# Nanobody substitutions against a DUF1311 domain-containing protein

The target is a DUF1311 domain-containing protein from Betaproteobacteria.

Target sequence: MRKLLLSLLMLPMISFASDSLDMSNLKCGKLQIYSSTTLQEVQDSCLIRRQYPHTKAIAETKQDFDWIDRFPKLYEVQLFATTPAKNNLVRCDFESQDPKAALVGCR

Starting nanobody, numbered sequentially along the chain: QVQLVESGGGLVQAGGSLRLSCAASGFTEPPKRMYWYRQAPGKEREWVAAINLIDGSTEYADSVKGRFTISRDNAKNTVYLQMNSLKPEDTAVYYCYVFRGGSYWGQGTQVTVSA

Predicted starting complex, target first:
């Protein structure tokens, strides 16, 4: 009994959202952006400076180039958005161009 | 078949005006928002203006505020861009854009502003 309880407590929650912007209080217009936010919700509520599939992206930094090259199937939108840490352009990637496409992350 | 058709582009001298039109047809669900984007030679395509087709609210890029006005005629499914006080820097291909059941771009209309 004691070993079973310890094994459950030692399982870590692993997140692979490295280099992602903290999405707490990430807002675009009146929309609060969550991990469940769809491409359609962003398109309805946000001002989008640029948008493109990663295959047509132009990297601004080496970090952007590596990300775009690694994940060519993602769709990127550059949003006029705010967070407590950032009040300028935020880049968000979606799984596809489908209206129901899920948010992968923002940076 | 969804279609977005821009018109009204042309050659104009600096300080002049043009009015662009974007006629939308073939959407299964009516668009909620329409955008104007522009692309100058050697540059990325960038947002210019947007209109919410439900409440009529508008937004503009800083570079065009006070000079450009976006408007709509819902009965004709058409959005307009009135461009006043044109500058050579406004030279670009202008595109209308809708995201509704997918991403839709018009073919573009050329605007050229000579000094």
């Amino acid at each position: 009994m004691r070993k079973l309880l310890l094994s459950l407590l030692m399982l870590p929650m692993i997140s692979f959202a490295s280099d992602s912007l903290d999405m707490s209080n990430l807002k675009c217009g009146k929309l609060q952006i969550y991990s469940s936010t769809t491409l359609q919700e962003v398109q309805d509520s946000c001002l989008i400076r640029r948008q493109y599939p990663h295959t047509k992206a132009i990297a601004e930094t080496k970090q952007d180039f590596d990300w775009i090259d690694r994940f060519p199937k993602l769709y990127e939108v550059q949003l006029f958005a705010t967070t407590p840490a950032k009040n300028n352009l935020v880049r968000c990637d979606f799984e596809s161009q489908d209206p129901k496409a899920a948010l992968v992350g923002c940076r | 078949q969804v279609q977005l058709v821009e018109s009204g582009g042309g050659l104009v001298q600096a300080g002049g005006s043009l009015r662009l039109s974007c006629a939308a047809s073939g959407f299964t669900e009516p668009p909620k928002r329409m955008y104007w984007y522009r692309q100058a030679p050697g540059k990325e395509r960038e947002w210019v203006a947007a209109i919410n087709l439900i409440d009529g609210s508008t937004e503009y890029a800083d570079s065009v505020k006070g000079r450009f006005t976006i408007s709509r005629d819902n009965a004709k499914n058409t959005v307009y861009l009135q461009m006043n006080s044109l500058k050579p820097e406004d030279t670009a291909v202008y595109y209308c854009y809708v995201f509704r059941g997918g991403s839709y771009w018009g073919q573009g209309t050329q605007v050229t502003v000579s000094a």

All structures and binding outcomes here come from computation, and none has been measured.

## CDR contacts around target residues 39 to 47

The first variant puts valine in place of the binder's CDR1 Arg33, which hydrogen-bonds to the backbone of target Cys46. It is a poorer predicted binder than the starting design, which remains the incumbent (the best design so far). No reliable pose emerges, possibly because valine cannot supply that bond.

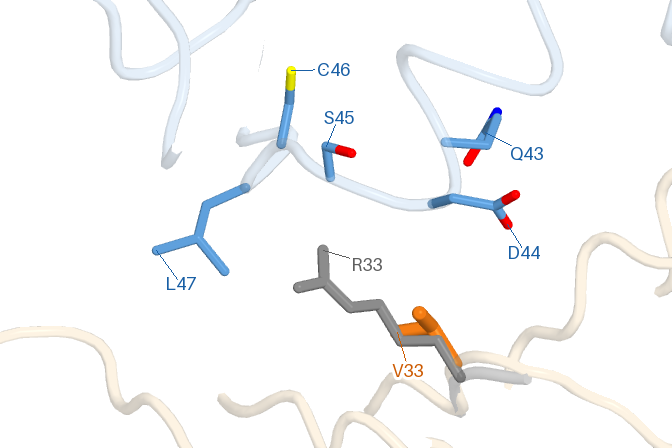
Valine in place of Arg33 near target Ser45, Cys46 and Leu47, with the old side chain gray, the new one orange and target residues blue. Only one of the repeated predictions is pictured each time, with dashes for its possible hydrogen bonds; the text goes by what most predictions agree on, which may be fewer bonds.

Leucine in place of CDR3 Phe99 removes a ring that lies against target Leu39, Gln40, Gln43 and Pro99. The result is a large predicted loss. The pose is uncertain, but the smaller leucine probably covers this broad patch less well.

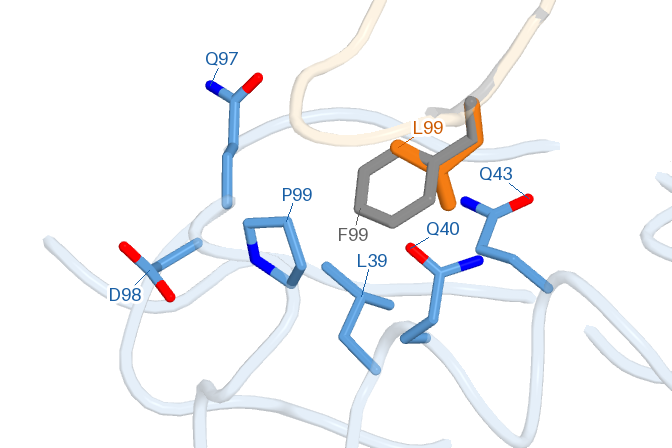
Leucine in place of Phe99, with target Leu39, Gln40, Gln43 and Pro99.

In CDR2, isoleucine is tried in place of Glu59, which rests on target Leu47. Predicted binding is sharply reduced, with no dependable pose. A hydrophobic side chain might seem suited to a leucine neighbor, and the contacts do not explain the loss.

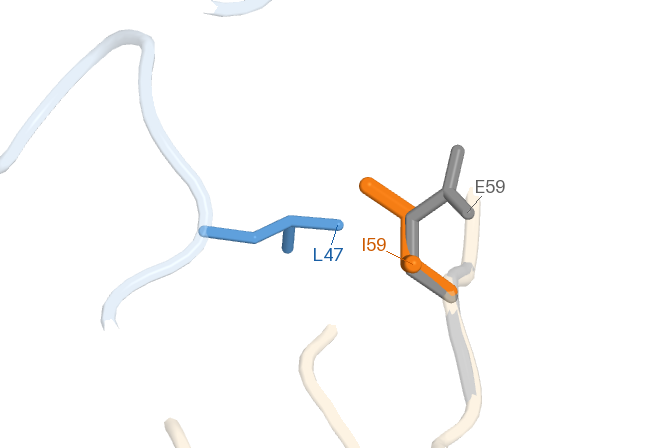
Isoleucine in place of Glu59, beside target Leu47.

The next variant has glutamine in place of CDR1 Tyr35, asparagine in place of Glu59 and methionine in place of Phe99. Tyr35 hydrogen-bonds to the backbone of target Gln43 and Cys46, while the others meet target Leu47 and the Leu39 patch, respectively. The combination is expected to reduce affinity greatly. The model cannot place it securely; losing both aromatic rings may contribute, though no substitution is isolated.

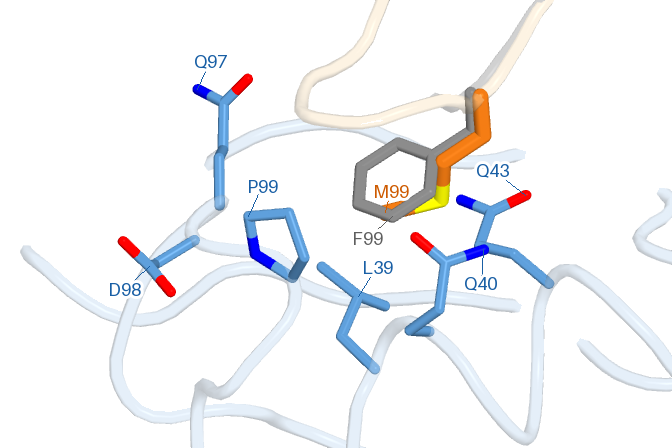
Methionine in place of Phe99, with target Leu39, Gln40, Gln43 and Pro99.

Valine in place of Arg33 and leucine in place of Phe99 return together, joined by histidine in place of CDR2 Asn52. Arg33 bonds to target Cys46 and Phe99 covers the Leu39 patch, whereas Asn52 has no consistent contact. This variant is a better predicted binder, and all three substitutions carry forward in the new incumbent.

The pose shifts. His52 meets target Gly29 and Leu47 and hydrogen-bonds to the Ser45 backbone, Val33 rests on target Leu47, and Leu99 on target Gln43. Binder Tyr35 gains packing and a hydrogen bond at target Ile48, and Glu59 reaches target Phe80. In the framework, Tyr37 loses its bonds to target Ile48 and Gln51, and Glu44 its packing against target Arg50. The valine and leucine each lose alone, so histidine may enable an arrangement that suits them, but it is never tested alone.

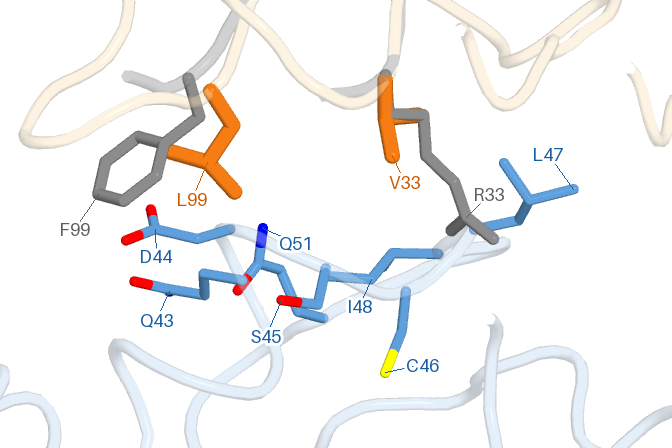
Leucine in place of Phe99 and valine in place of Arg33, with target Gln43, Cys46 and Leu47.

## The surface around target Leu47 and Ile48

Another variant introduces leucine in place of Tyr35, aspartate in place of CDR2 Ile51 and glutamate in place of Leu99. Tyr35 bonds to the backbone of target Cys46 and Ile48, Ile51 grazes target Leu47, and Leu99 contacts target Gln43. A large predicted loss follows, and the pose is unresolved. Removing the tyrosine hydroxyl or charging either nonpolar position could be responsible.

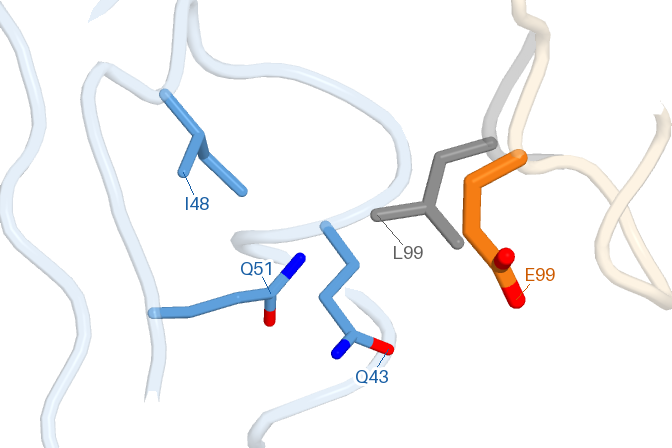
Glutamate in place of Leu99, with target Gln43, Ile48 and Gln51.

Histidine in place of CDR1 Lys32 is combined with serine in place of Val33 and phenylalanine in place of Leu99. Lys32 brushes target Asp44 and Ser45, Val33 meets target Leu47, and Leu99 meets target Gln43. This is a much poorer predicted binder, without a credible pose. Phenylalanine may no longer fit the shifted interface, although the CDR1 changes could equally be the cause.

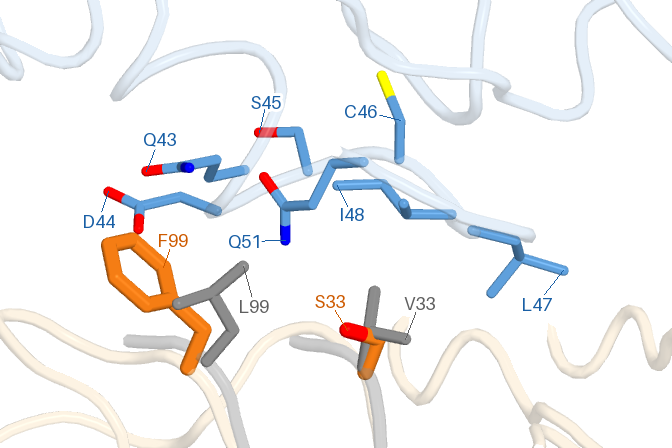
Phenylalanine in place of Leu99 and serine in place of Val33, with target Gln43, Leu47 and Ile48.

Tryptophan in place of Glu59 enlarges a side chain touching target Leu47 and Phe80. Predicted binding is strongly reduced, and placement is uncertain. Together with the isoleucine result, this suggests that hydrophobicity does not replace glutamate's particular shape or charge.

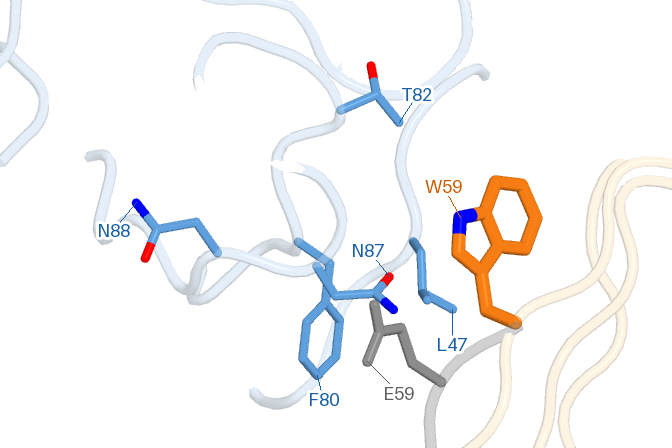
Tryptophan in place of Glu59, near target Leu47, Phe80 and Asn88.

Next come arginine in place of Lys32, histidine in place of Tyr35 and arginine in place of CDR2 Ile54. Lys32 and Ile54 lightly touch target Asp44/Ser45 and Lys30, respectively, while Tyr35 bonds to target Cys46 and Ile48. The predicted loss is large, with no trustworthy pose. Histidine may be too short for tyrosine's bonds, or Arg54 may repel target Lys30.

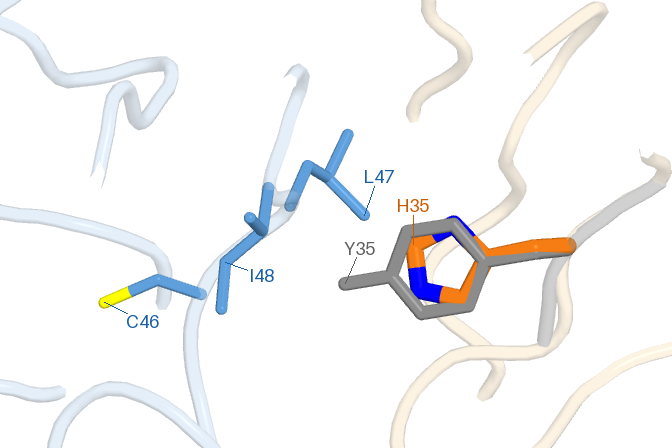
Histidine in place of Tyr35, with target Cys46, Leu47 and Ile48.

## CDR3 and the surface around target Gln43 and Gln51

Serine is placed in the binder in place of CDR3 Tyr97, which bonded to target Gln43 and Gln51 in the starting pose but has no steady contact in the incumbent. The substitution is expected to enhance affinity, and it is kept.

Ser97 also lacks steady contact, so the effect appears indirect; removing the ring may let the interface settle. Binder Tyr37 gains a bond to the target Arg49 backbone, and His52 moves its bond from the target Ser45 backbone to that of Asp44 while lying against Ser45. Val33 leaves target Leu47, and Tyr35 loses its bond to target Cys46.

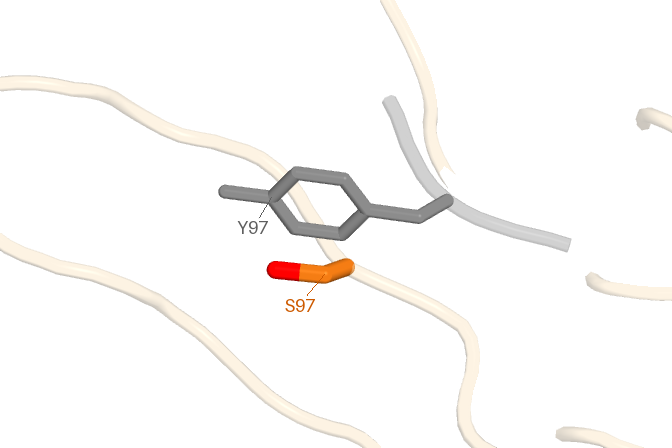
Serine in place of Tyr97, with no target residue close enough to be drawn.

The following variant has isoleucine in place of Lys32, arginine in place of Val33 and aspartate in place of CDR3 Gly101. Lys32 now forms a salt bridge with target Asp44, Val33 touches that same aspartate, and the Gly101 backbone bonds to target Gln43 and Gln51. Predicted binding is greatly reduced. No pose is convincing, and either the missing lysine charge or crowding at the other sites could matter.

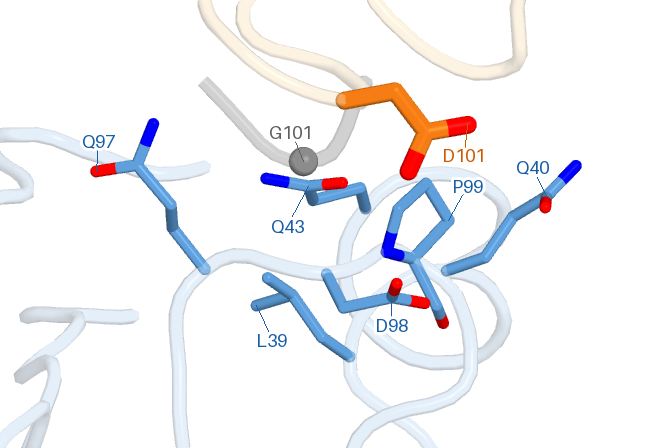
Aspartate in place of Gly101, near target Leu39, Gln40 and Gln43.

Valine in place of Leu99 shortens a side chain that now contacts target Gln43, Ile48 and Gln51. It brings a large predicted loss. Valine retains the glutamine contacts but misses Ile48, and binder Gly101, Gly102 and Ser103 lose their hydrogen bonds to target Gln51. Leucine's reach probably both supplies nonpolar packing and positions the loop.

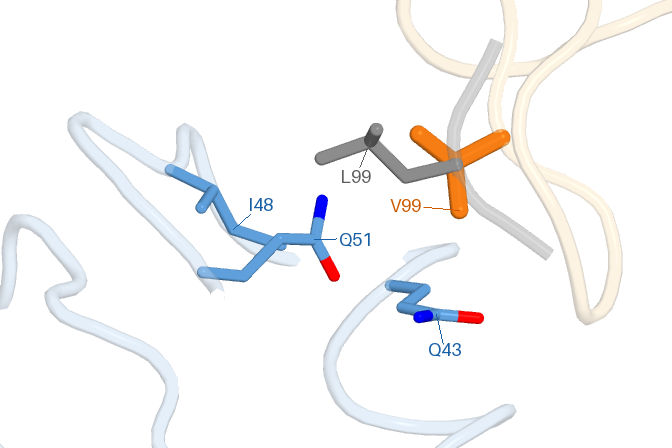
Valine in place of Leu99, with target Gln43, Ile48 and Gln51.

Serine in place of CDR2 Ala50 accompanies arginine in place of Gly101 and alanine in place of Gly102. Ala50 sits against target Leu47; both glycines bond through their backbones to target Gln51, and Gly101 also to Gln43. The variant is a far poorer predicted binder and has no settled pose. Side chains may distort the glycine-rich loop, and serine may suit Leu47 less well.

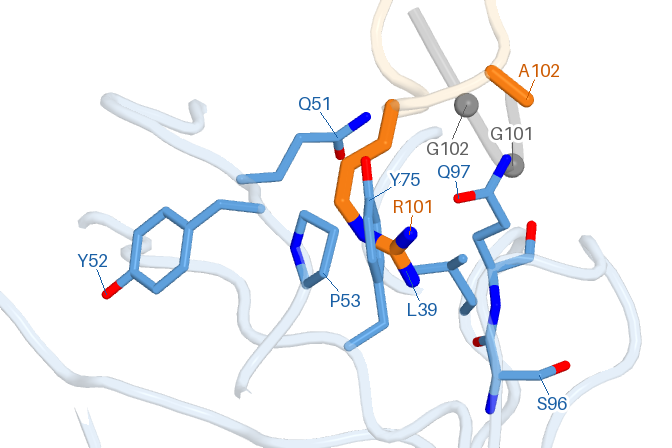
Arginine in place of Gly101 and alanine in place of Gly102, near target Leu39, Gln51 and Tyr75.

Lysine in place of CDR3 Arg100 preserves the charge of a residue that only skims target Gln40, Gln43, Asp44 and Pro99. Affinity is expected to fall markedly, and the pose becomes unreliable. Such light contacts do not account for the result.

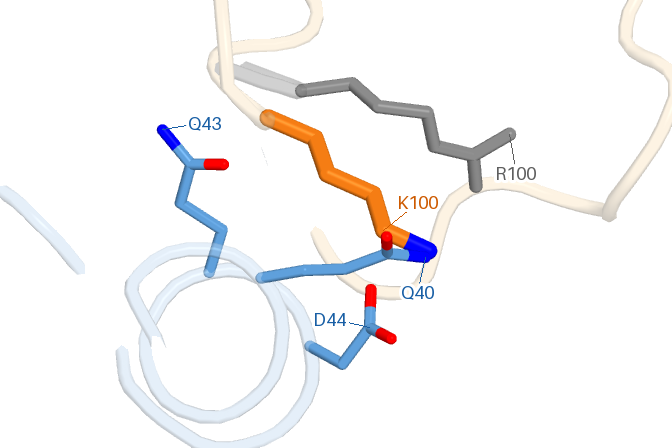
Lysine in place of Arg100, with target Gln40, Gln43 and Asp44.

## CDR2 and CDR3 across target residues 43 to 51

Lysine is introduced in place of each of CDR2 Thr58, Glu59 and Arg100. Thr58 grazes target Leu47, Glu59 contacts target Leu47 and Phe80, and Arg100 skims the area around target Gln43. A large predicted loss results, with no secure pose. Lys100 is already costly alone, so the CDR2 effects cannot be separated.

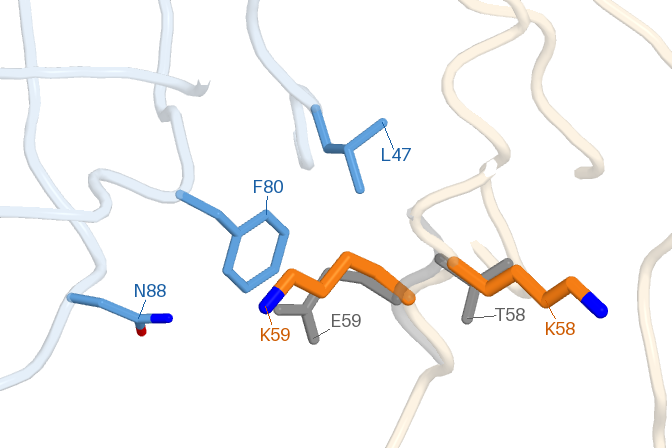
Lysines in place of Glu59 and Thr58, with target Leu47, Phe80 and Asn88.

Proline in place of Leu99 alters the contact with target Gln43, Ile48 and Gln51. Predicted binding is severely reduced. The pose is undetermined, but proline probably lacks leucine's reach and may constrain the loop backbone.

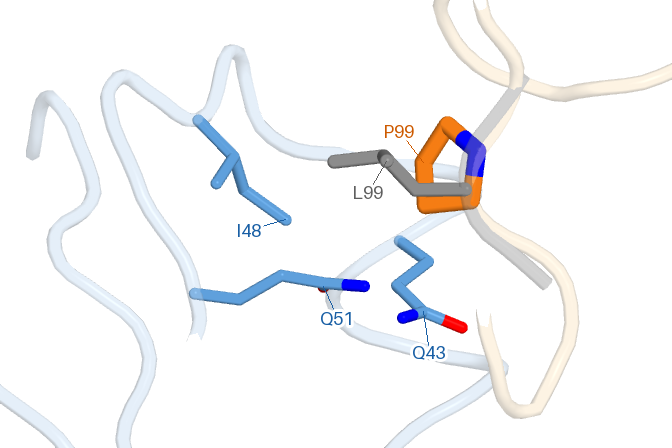
Proline in place of Leu99, with target Gln43, Ile48 and Gln51.

Leucine in place of Ala50 is paired with serine in place of Thr58 and valine in place of CDR3 Ser103. Ala50 and, faintly, Thr58 touch target Leu47, while Ser103 hydrogen-bonds to target Gln51. This is a much poorer predicted binder, again without a dependable pose. Crowding at Leu47 and loss of the Ser103 hydroxyl are both plausible causes.

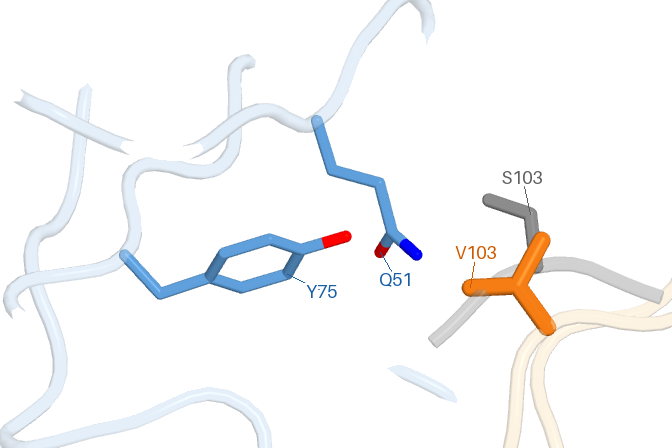
Valine in place of Ser103, with target Gln51 and Tyr75.

## The best design and the target's preferences

The best design carries Val33, His52, Ser97 and Leu99. It is a far better predicted binder than the start, and its modelled interface is moderately confident.

Final sequence: QVQLVESGGGLVQAGGSLRLSCAASGFTEPPKVMYWYRQAPGKEREWVAAIHLIDGSTEYADSVKGRFTISRDNAKNTVYLQMNSLKPEDTAVYYCSVLRGGSYWGQGTQVTVSA

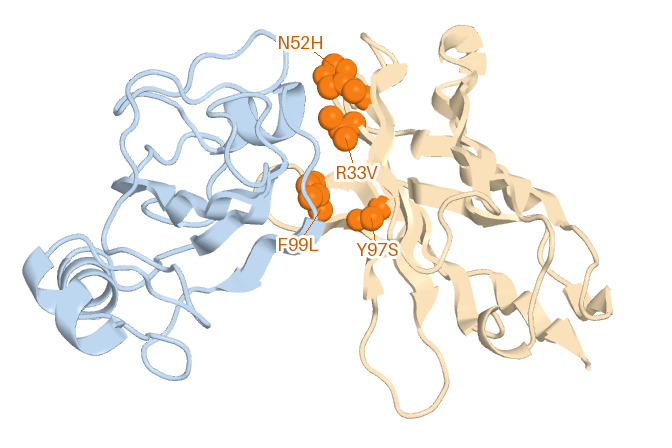
The final complex, with the target pale blue, the binder pale orange and side chains that differ from the start as orange spheres.

The predictions favor a binder that follows target residues 43 to 51, pairing hydrogen bonds to exposed backbone with closely fitted packing. Binder Tyr35, Tyr37 and His52 bond to the backbone of target Ile48, Arg49 and Asp44, respectively, while Lys32 offers Asp44 a positive charge and Val33 a small nonpolar surface. Binder Ala50, Glu59 and Trp47 together cover target Leu47, Arg49 and Phe80.

In CDR3, the predictions favor serine over tyrosine at 97, arginine over lysine at 100, and leucine's reach at 99, with Gly101, Gly102 and Ser103 bonding to target Gln51. They disfavor valine or proline at 99 and large hydrophobic residues at 59. Replacing Tyr35, Ala50 or the glycines also looks unfavorable, though only combined substitutions test this. These preferences depend on the pose: Val33 and Leu99 are each a predicted loss alone, yet belong to a predicted gain together with His52.